Editing a minibinder against a HicB family antitoxin

A phenylalanine stood out from a helix at this binding site, beside a valine-rich strand at the end of the chain. It belonged to our target, a type II toxin-antitoxin system HicB family antitoxin from Chloroflexota.

The target sequence was: MDMFVFTGLLWKEDDEYSALCPELDVASQGKTLAEARENLLEAASIHIEGSFEDGLPYARPVPSSEDPRNVFPSEALKIFKFKVNVAVKVYA

The starting binder, 69 residues long, was: DELTILPNEIMTVEELERRIREVFPDEDEVRFVLEMPSGTVVDLFYKLRKDGEPPSLLDMNGEIILEFN

Co-folded model of the target and the binder:
């Protein structure tokens, strides 16, 4: 499992596009696929930083039976991976 | 005595722990200092995988933030 790599789902709703990151439980919308994806990346970064500020977990495993990827497979336009760029320094 | 993981590096938990053990061979818990894309710095601890327990991130109070299965 990668620590800061997540899954994005994109689909069309009415006259706009929606995106979801299941691992972070964040969603976004846009008038284009690119806009929805860009908004998802931004939402993910904000969510992770806010979770750390609040002392809350930024992500949780999603059970496959409840995973939108398994519920939405016929409606998803794209499934993609994205990374939030976090640098880590480790000390003993 | 530090290990740096660059923002553009993608690393599994298994590879991360291998690198940690190479630098800190007898440690079960290490300090993680994160730099977010915004530049915000976050101080955490990381507990390495041990028999029967998943690895985890801990806050500065020792509370589990996240477990990696």
């Amino acid at each position: 499992m990668d620590m800061f790599v997540f899954t994005g789902l994109l689909w069309k709703e009415d006259d706009e596009y929606s995106a979801l990151c299941p691992e972070l439980d964040v969603a976004s919308q846009g008038k284009t696929l690119a806009e929805a994806r860009e908004n998802l990346l931004e939402a993910a970064s904000i969510h992770i930083e806010g979770s750390f500020e609040d002392g809350l977990p930024y992500a949780r495993p999603v059970p496959s039976s409840e995973d939108p990827r398994n519920v939405f497979p016929s409606e998803a336009l794209k499934i993609f991976k994205f990374k939030v760029n976090v640098a880590v320094k480790v000390y003993a | 005595d530090e290990l740096t993981i660059l923002p553009n590096e993608i690393m599994t938990v298994e590879e991360l722990e291998r690198r940690i053990r190479e630098v800190f061979p007898d440690e079960d818990e290490v300090r993680f200092v994160l730099e977010m894309p915004s530049g915000t710095v976050v101080d955490l601890f990381y507990k390495l995988r041990k028999d029967g327990e998943p690895p985890s991130l801990l806050d500065m109070n020792g509370e589990i933030i996240l477990e990696f299965n």

All structures and binding effects here were computed with a model, not measured.

That phenylalanine, target F52, lay against binder L34, M36, V42 and L44, while the binder's first and second strands paired with the target's terminal strand. Each variant was built on, and compared with, the best design so far, called the reference.

Variant 1. The binder received L3K+L34Y, and the predicted outcome for binding was a decline. Binder L3, in the first strand, had paired with target V90, and binder L34, in the second, had rested against target F52, V86 and V88. The variant could not be placed reliably on the target, so there were no new contacts to explain the result.

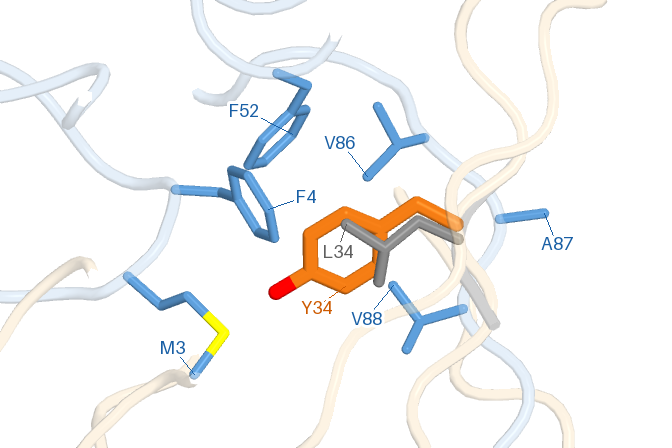
Binder L34Y is shown with the old side chain gray, the new one orange, and target M3, F4, F52 and V86 to V88 blue. Only one of the repeated predictions is pictured each time, with dashes for its possible hydrogen bonds; the text counts only contacts that most of the models share.

Variant 2. For L3S, computed binding improved relative to the reference. Leucine had paired with target V90, whereas serine lay against target K89 and Y91. Binder T4 took over the backbone hydrogen bond to target V90, and binder L6 replaced I5 opposite target V88. The small polar residue apparently let the strand slip into a better register. L3S was carried forward.

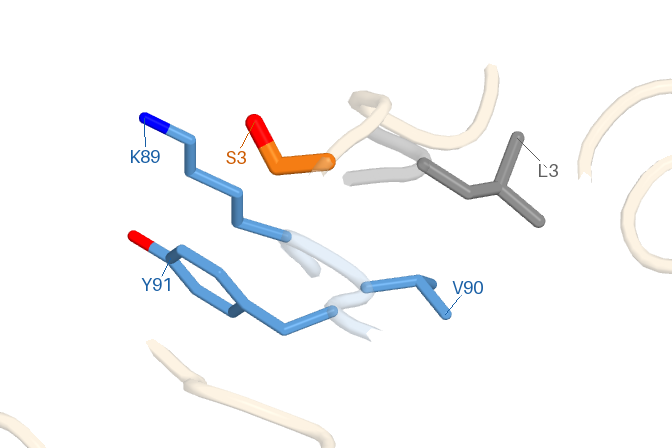
Binder L3S is shown with target K89, V90 and Y91.

Variant 3. The L66Q variant was expected to bind more tightly than the reference. In the binder's fifth strand, leucine had touched target M1, Y58 and A59. Glutamine lay along target P57 to A59 and hydrogen-bonded to the backbone of Y58 and A59. Its amide probably satisfied polar groups that leucine could only cover. This edit was also kept.

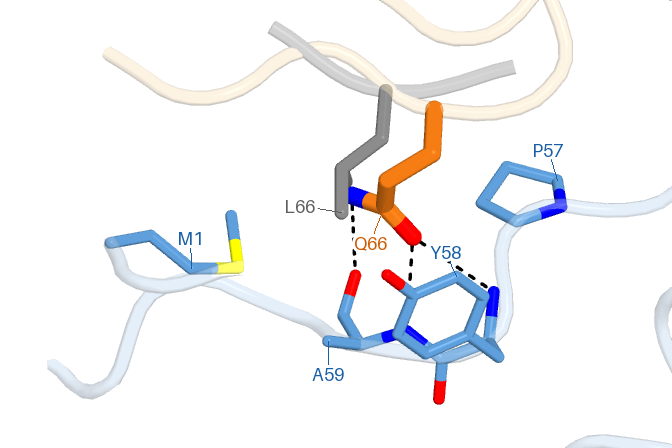
Binder L66Q appears beside target M1, P57, Y58 and A59.

Variant 4. The edits were V13I+V42I, and the predicted outcome was an improvement. Binder residue 13, in the first helix, kept its backbone hydrogen bond to target D2 and its contact with M3, but stopped packing against D2. Binder residue 42, in the third strand, stayed on target F52. Larger hydrophobic side chains may have filled space better at either site. Both edits entered the reference.

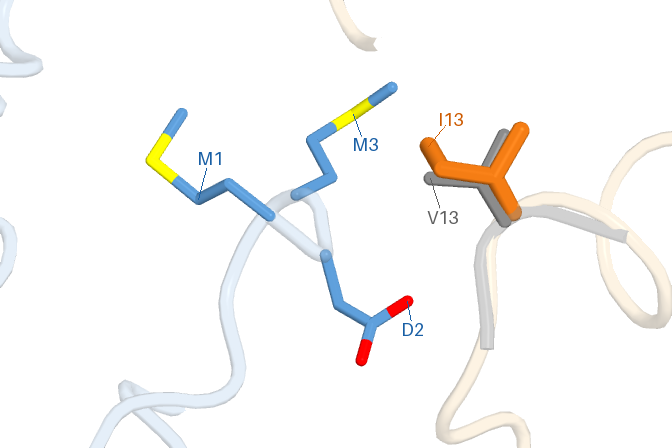
Binder V13I is drawn with target M1, D2 and M3.

Variant 5. With F24L, modelled binding weakened relative to the reference. The ring of this binder loop residue had spanned target V90, Y91 and A92. Leucine no longer reached V90, and although binder I20 picked up that contact, it seemingly could not replace the broad aromatic surface.

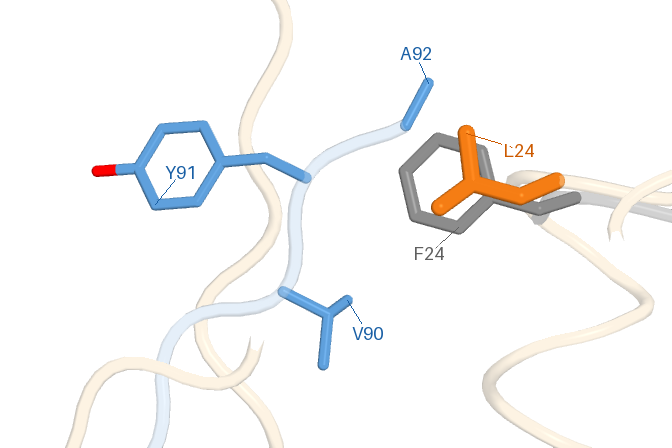
Binder F24L is shown with target V90, Y91 and A92.

Variant 6. The L6F variant was expected to bind more weakly than the reference. Like leucine, phenylalanine paired with target V88 and touched V88 and V90. Farther away, binder L16 and L57 lost target M3, and binder Q66 lost target M1. Accommodating the ring may have disturbed packing around the target's N-terminus.

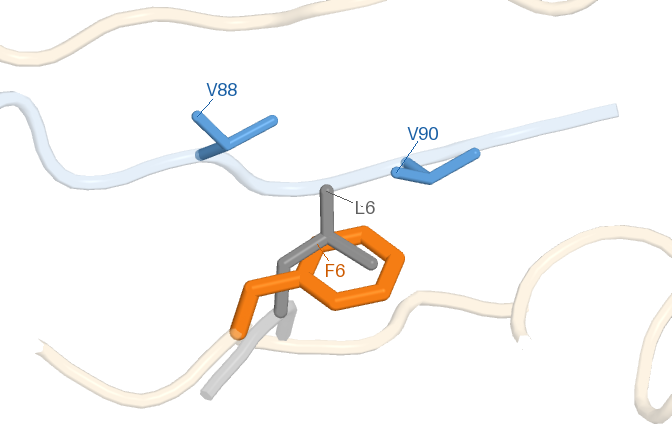
Binder L6F appears beside target V88 and V90.

Variant 7. The edit was T4W, and the predicted outcome was a steep decline. Tryptophan kept the backbone bond to target V90 and added packing there, but binder L6 lost that valine and binder I5 lost target K89. The bulky indole perhaps made its contact at its neighbours' expense.

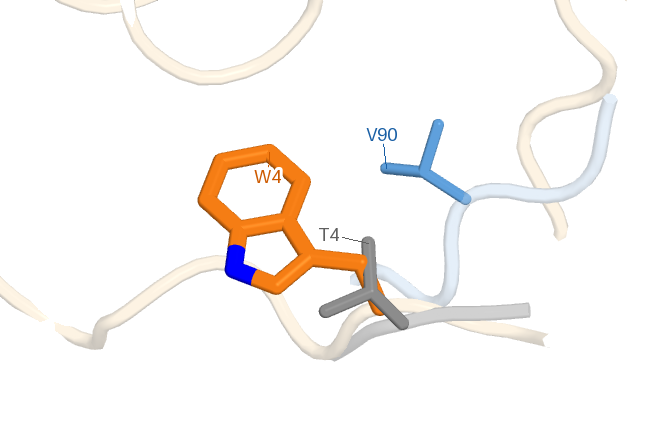
Binder T4W is drawn with target V90.

Variant 8. For T12V+Y46F, computed binding weakened. Each edit removed a hydroxyl. Binder loop residue 12 drew almost clear of target D2, while binder residue 46, in the third strand, stayed on target M3. The backbone bond between binder T4 and target V90 also disappeared. Neither edit could be blamed individually.

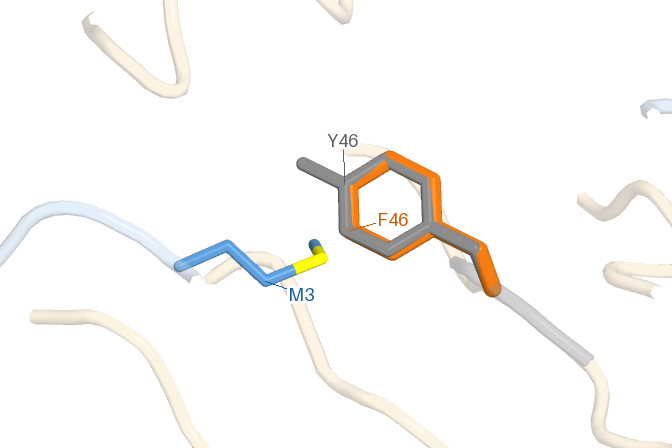
Binder Y46F is shown with target M3.

Variant 9. The I13V+V30I variant was expected to hold the target more weakly than the reference. Back as valine, binder residue 13 touched target D2 but lost its hydrogen bond there and its contact with target M3. Binder residue 30, in the second strand, still met target V90. The N-terminal losses offered a plausible cause, though crowding by I30 remained possible.

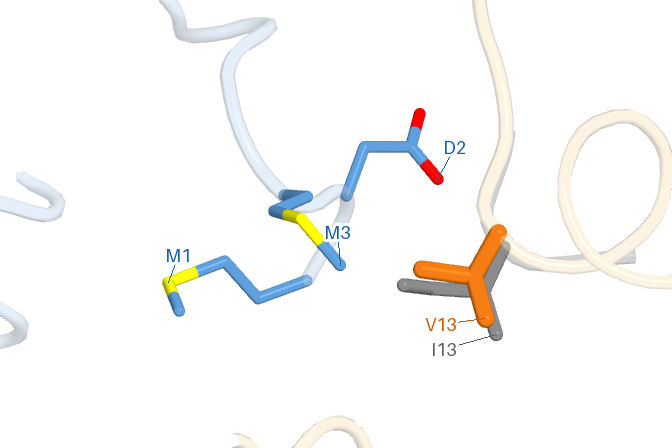
Binder I13V appears beside target M1, D2 and M3.

Variant 10. The binder received Y46W+Q66M, and predicted binding fell sharply. Methionine still covered target P57 to A59 but lacked glutamine's hydrogen bonds to that backbone. Tryptophan stayed on target M3, while binder I13 and L16 lost it. Both missing polar bonds and added bulk could have contributed.

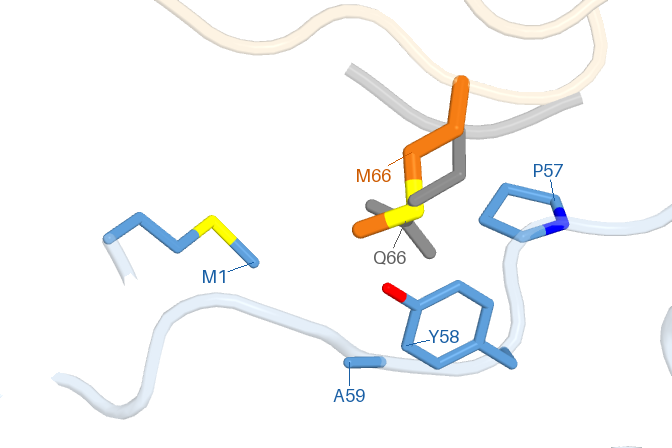
Binder Q66M is drawn with target M1, P57, Y58 and A59.

Variant 11. With T4D+I13V, modelled binding was greatly weakened. Aspartate only grazed target K89, and the backbone bond to target V90 passed from binder residue 4 back to S3, as in the starting register. Binder V13 kept target M3 but bonded to M1 instead of D2. Aspartate's low preference for strands may have mattered, although the paired edit left this uncertain.

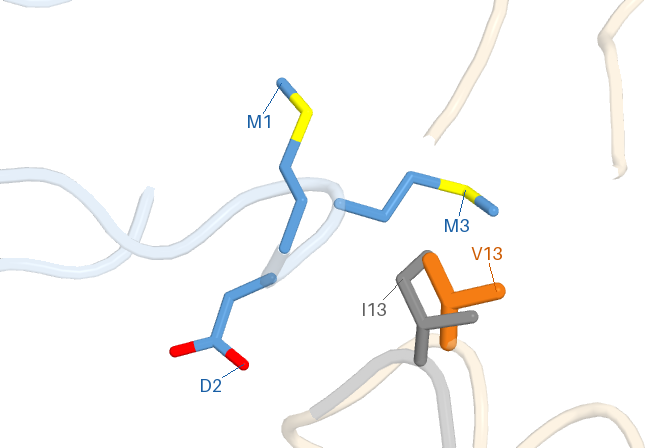
Binder I13V is shown with target M1, D2 and M3.

Variant 12. The F68H variant was expected to bind far more weakly than the reference. Near the binder's end, phenylalanine had bridged target M1, D2, M3 and Y58. Histidine hydrogen-bonded to Y58 but packed only against M3, and binder M36 lost target F52. A new polar bond was apparently poor compensation for broad hydrophobic contact.

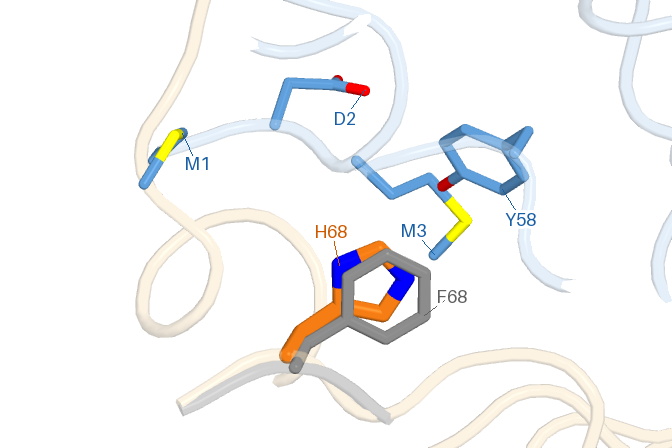
Binder F68H appears among target M1, D2, M3 and Y58.

Variant 13. The edits were E9L+F24N, and the predicted outcome was a large decline. Binder loop residue 9 went from brushing target K83 to bonding with it through the backbone. Binder N24, however, gave up the ring's hold on target V90 to A92, retaining just a glancing contact with A92. That loss echoed F24L and seemed the likelier cause, though it was not isolated.

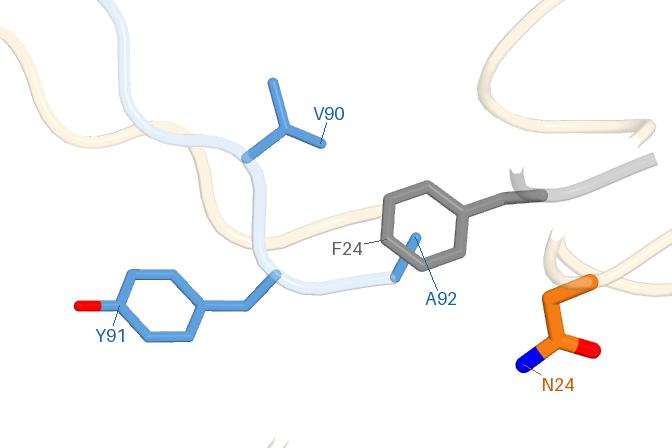
Binder F24N is drawn with target V90, Y91 and A92.

Variant 14. For T4P, computed binding weakened relative to the reference. Threonine's backbone bond to target V90 vanished, proline found no lasting contact, and binder S3 lost target K89 and Y91. Proline has no backbone amide hydrogen, which probably made it a poor partner in this strand pairing.

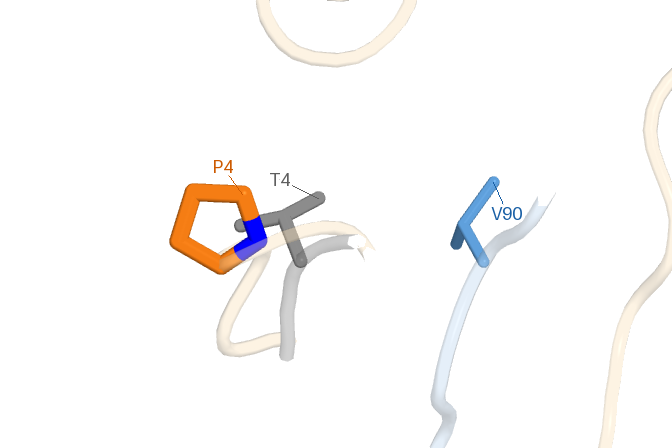
Binder T4P is shown with target V90.

Variant 15. The E2M+L34N variant was expected to bind much more weakly. Binder residue 2 lost its backbone pairing with target A92 and merely skimmed the target's end. Binder residue 34 kept target V86 but lost F52 and V88. An amide in that hydrophobic cluster was plausibly costly, but the two effects could not be separated.

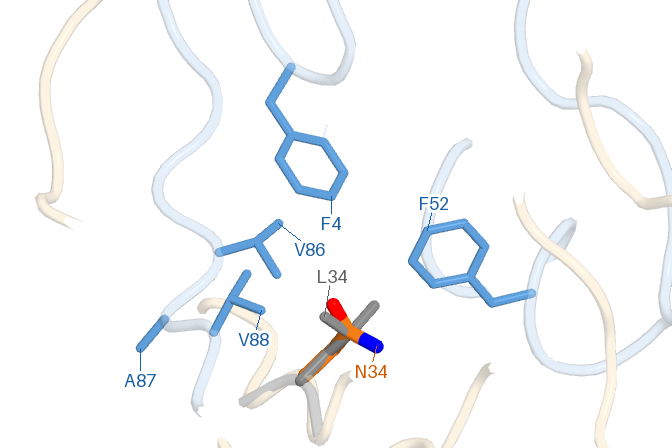
Binder L34N appears among target F4, F52, V86, A87 and V88.

Variant 16. The binder received L6I+P7K, and predicted binding declined. Isoleucine preserved the backbone bond to target V88 and the contact with V90, but no longer packed against V88. Neither proline nor lysine at binder position 7 engaged the target steadily. Altered branching or a more flexible loop might have been responsible.

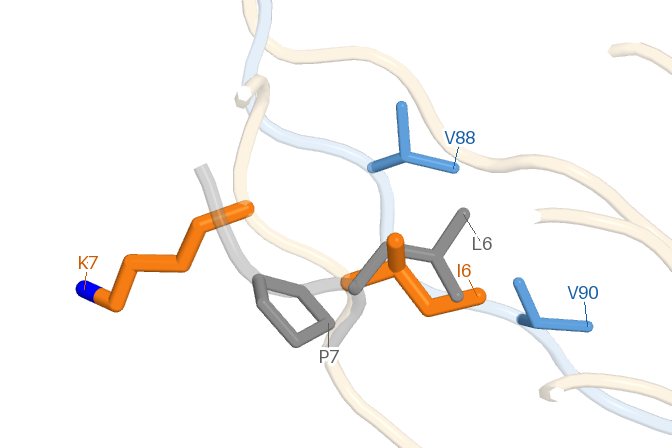
Binder L6I+P7K is drawn with target V88 and V90.

Variant 17. With L6A, modelled binding weakened relative to the reference. Alanine scarcely reached target V88, losing leucine's backbone bond and packing, and binder S3 again replaced T4 opposite target V90. Leucine's size and shape seemed to help anchor the shifted strand.

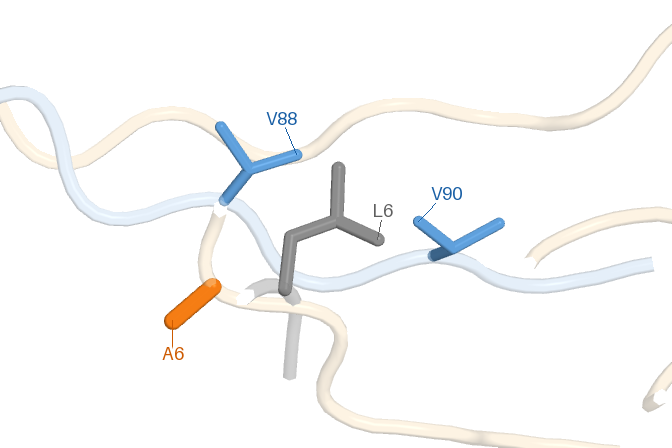
Binder L6A is shown with target V88 and V90.

The best design overall was variant 4, which carried L3S+V13I+V42I+L66Q. It was predicted to bind far better than the start, with a confidently modelled interface.

Its sequence was: DESTILPNEIMTIEELERRIREVFPDEDEVRFVLEMPSGTVIDLFYKLRKDGEPPSLLDMNGEIIQEFN

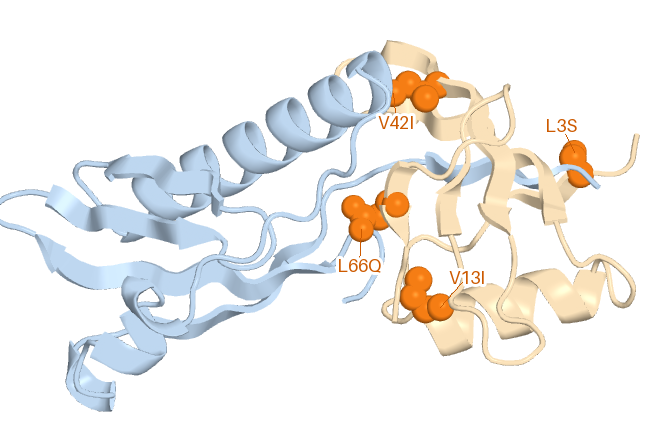
The final complex is shown with the target pale blue, the binder pale orange, and side chains that differ from the start as orange spheres.

So what did this target want? The predictions favored backbone pairing along both sides of its terminal strand, through binder E2, T4 and L6 on one side and R31, V33 and E35 on the other. Serine at binder position 3, threonine at 4 and leucine at 6 suited that arrangement, with aromatic F24 covering target V90 to A92.

They also favored hydrophobic cover, with binder L34, M36, I42, L44 and L57 around target F52, and binder I13, L16, F32, Y46 and F68 around target M3, though many of these were never varied alone. Polar side chains had specific partners: binder Q66 bonded to the backbone of target Y58 and A59, and the unedited binder S38 and T40 to target E49.

On the binder, the predictions disfavored tryptophan or proline at 4, phenylalanine or alanine at 6, leucine at 24 and histidine at 68. Paired edits cast more tentative doubt on aspartate at 4, asparagine at 24 or 34, and methionine at 66. An added contact was no guarantee of better predicted binding when neighbouring contacts were lost.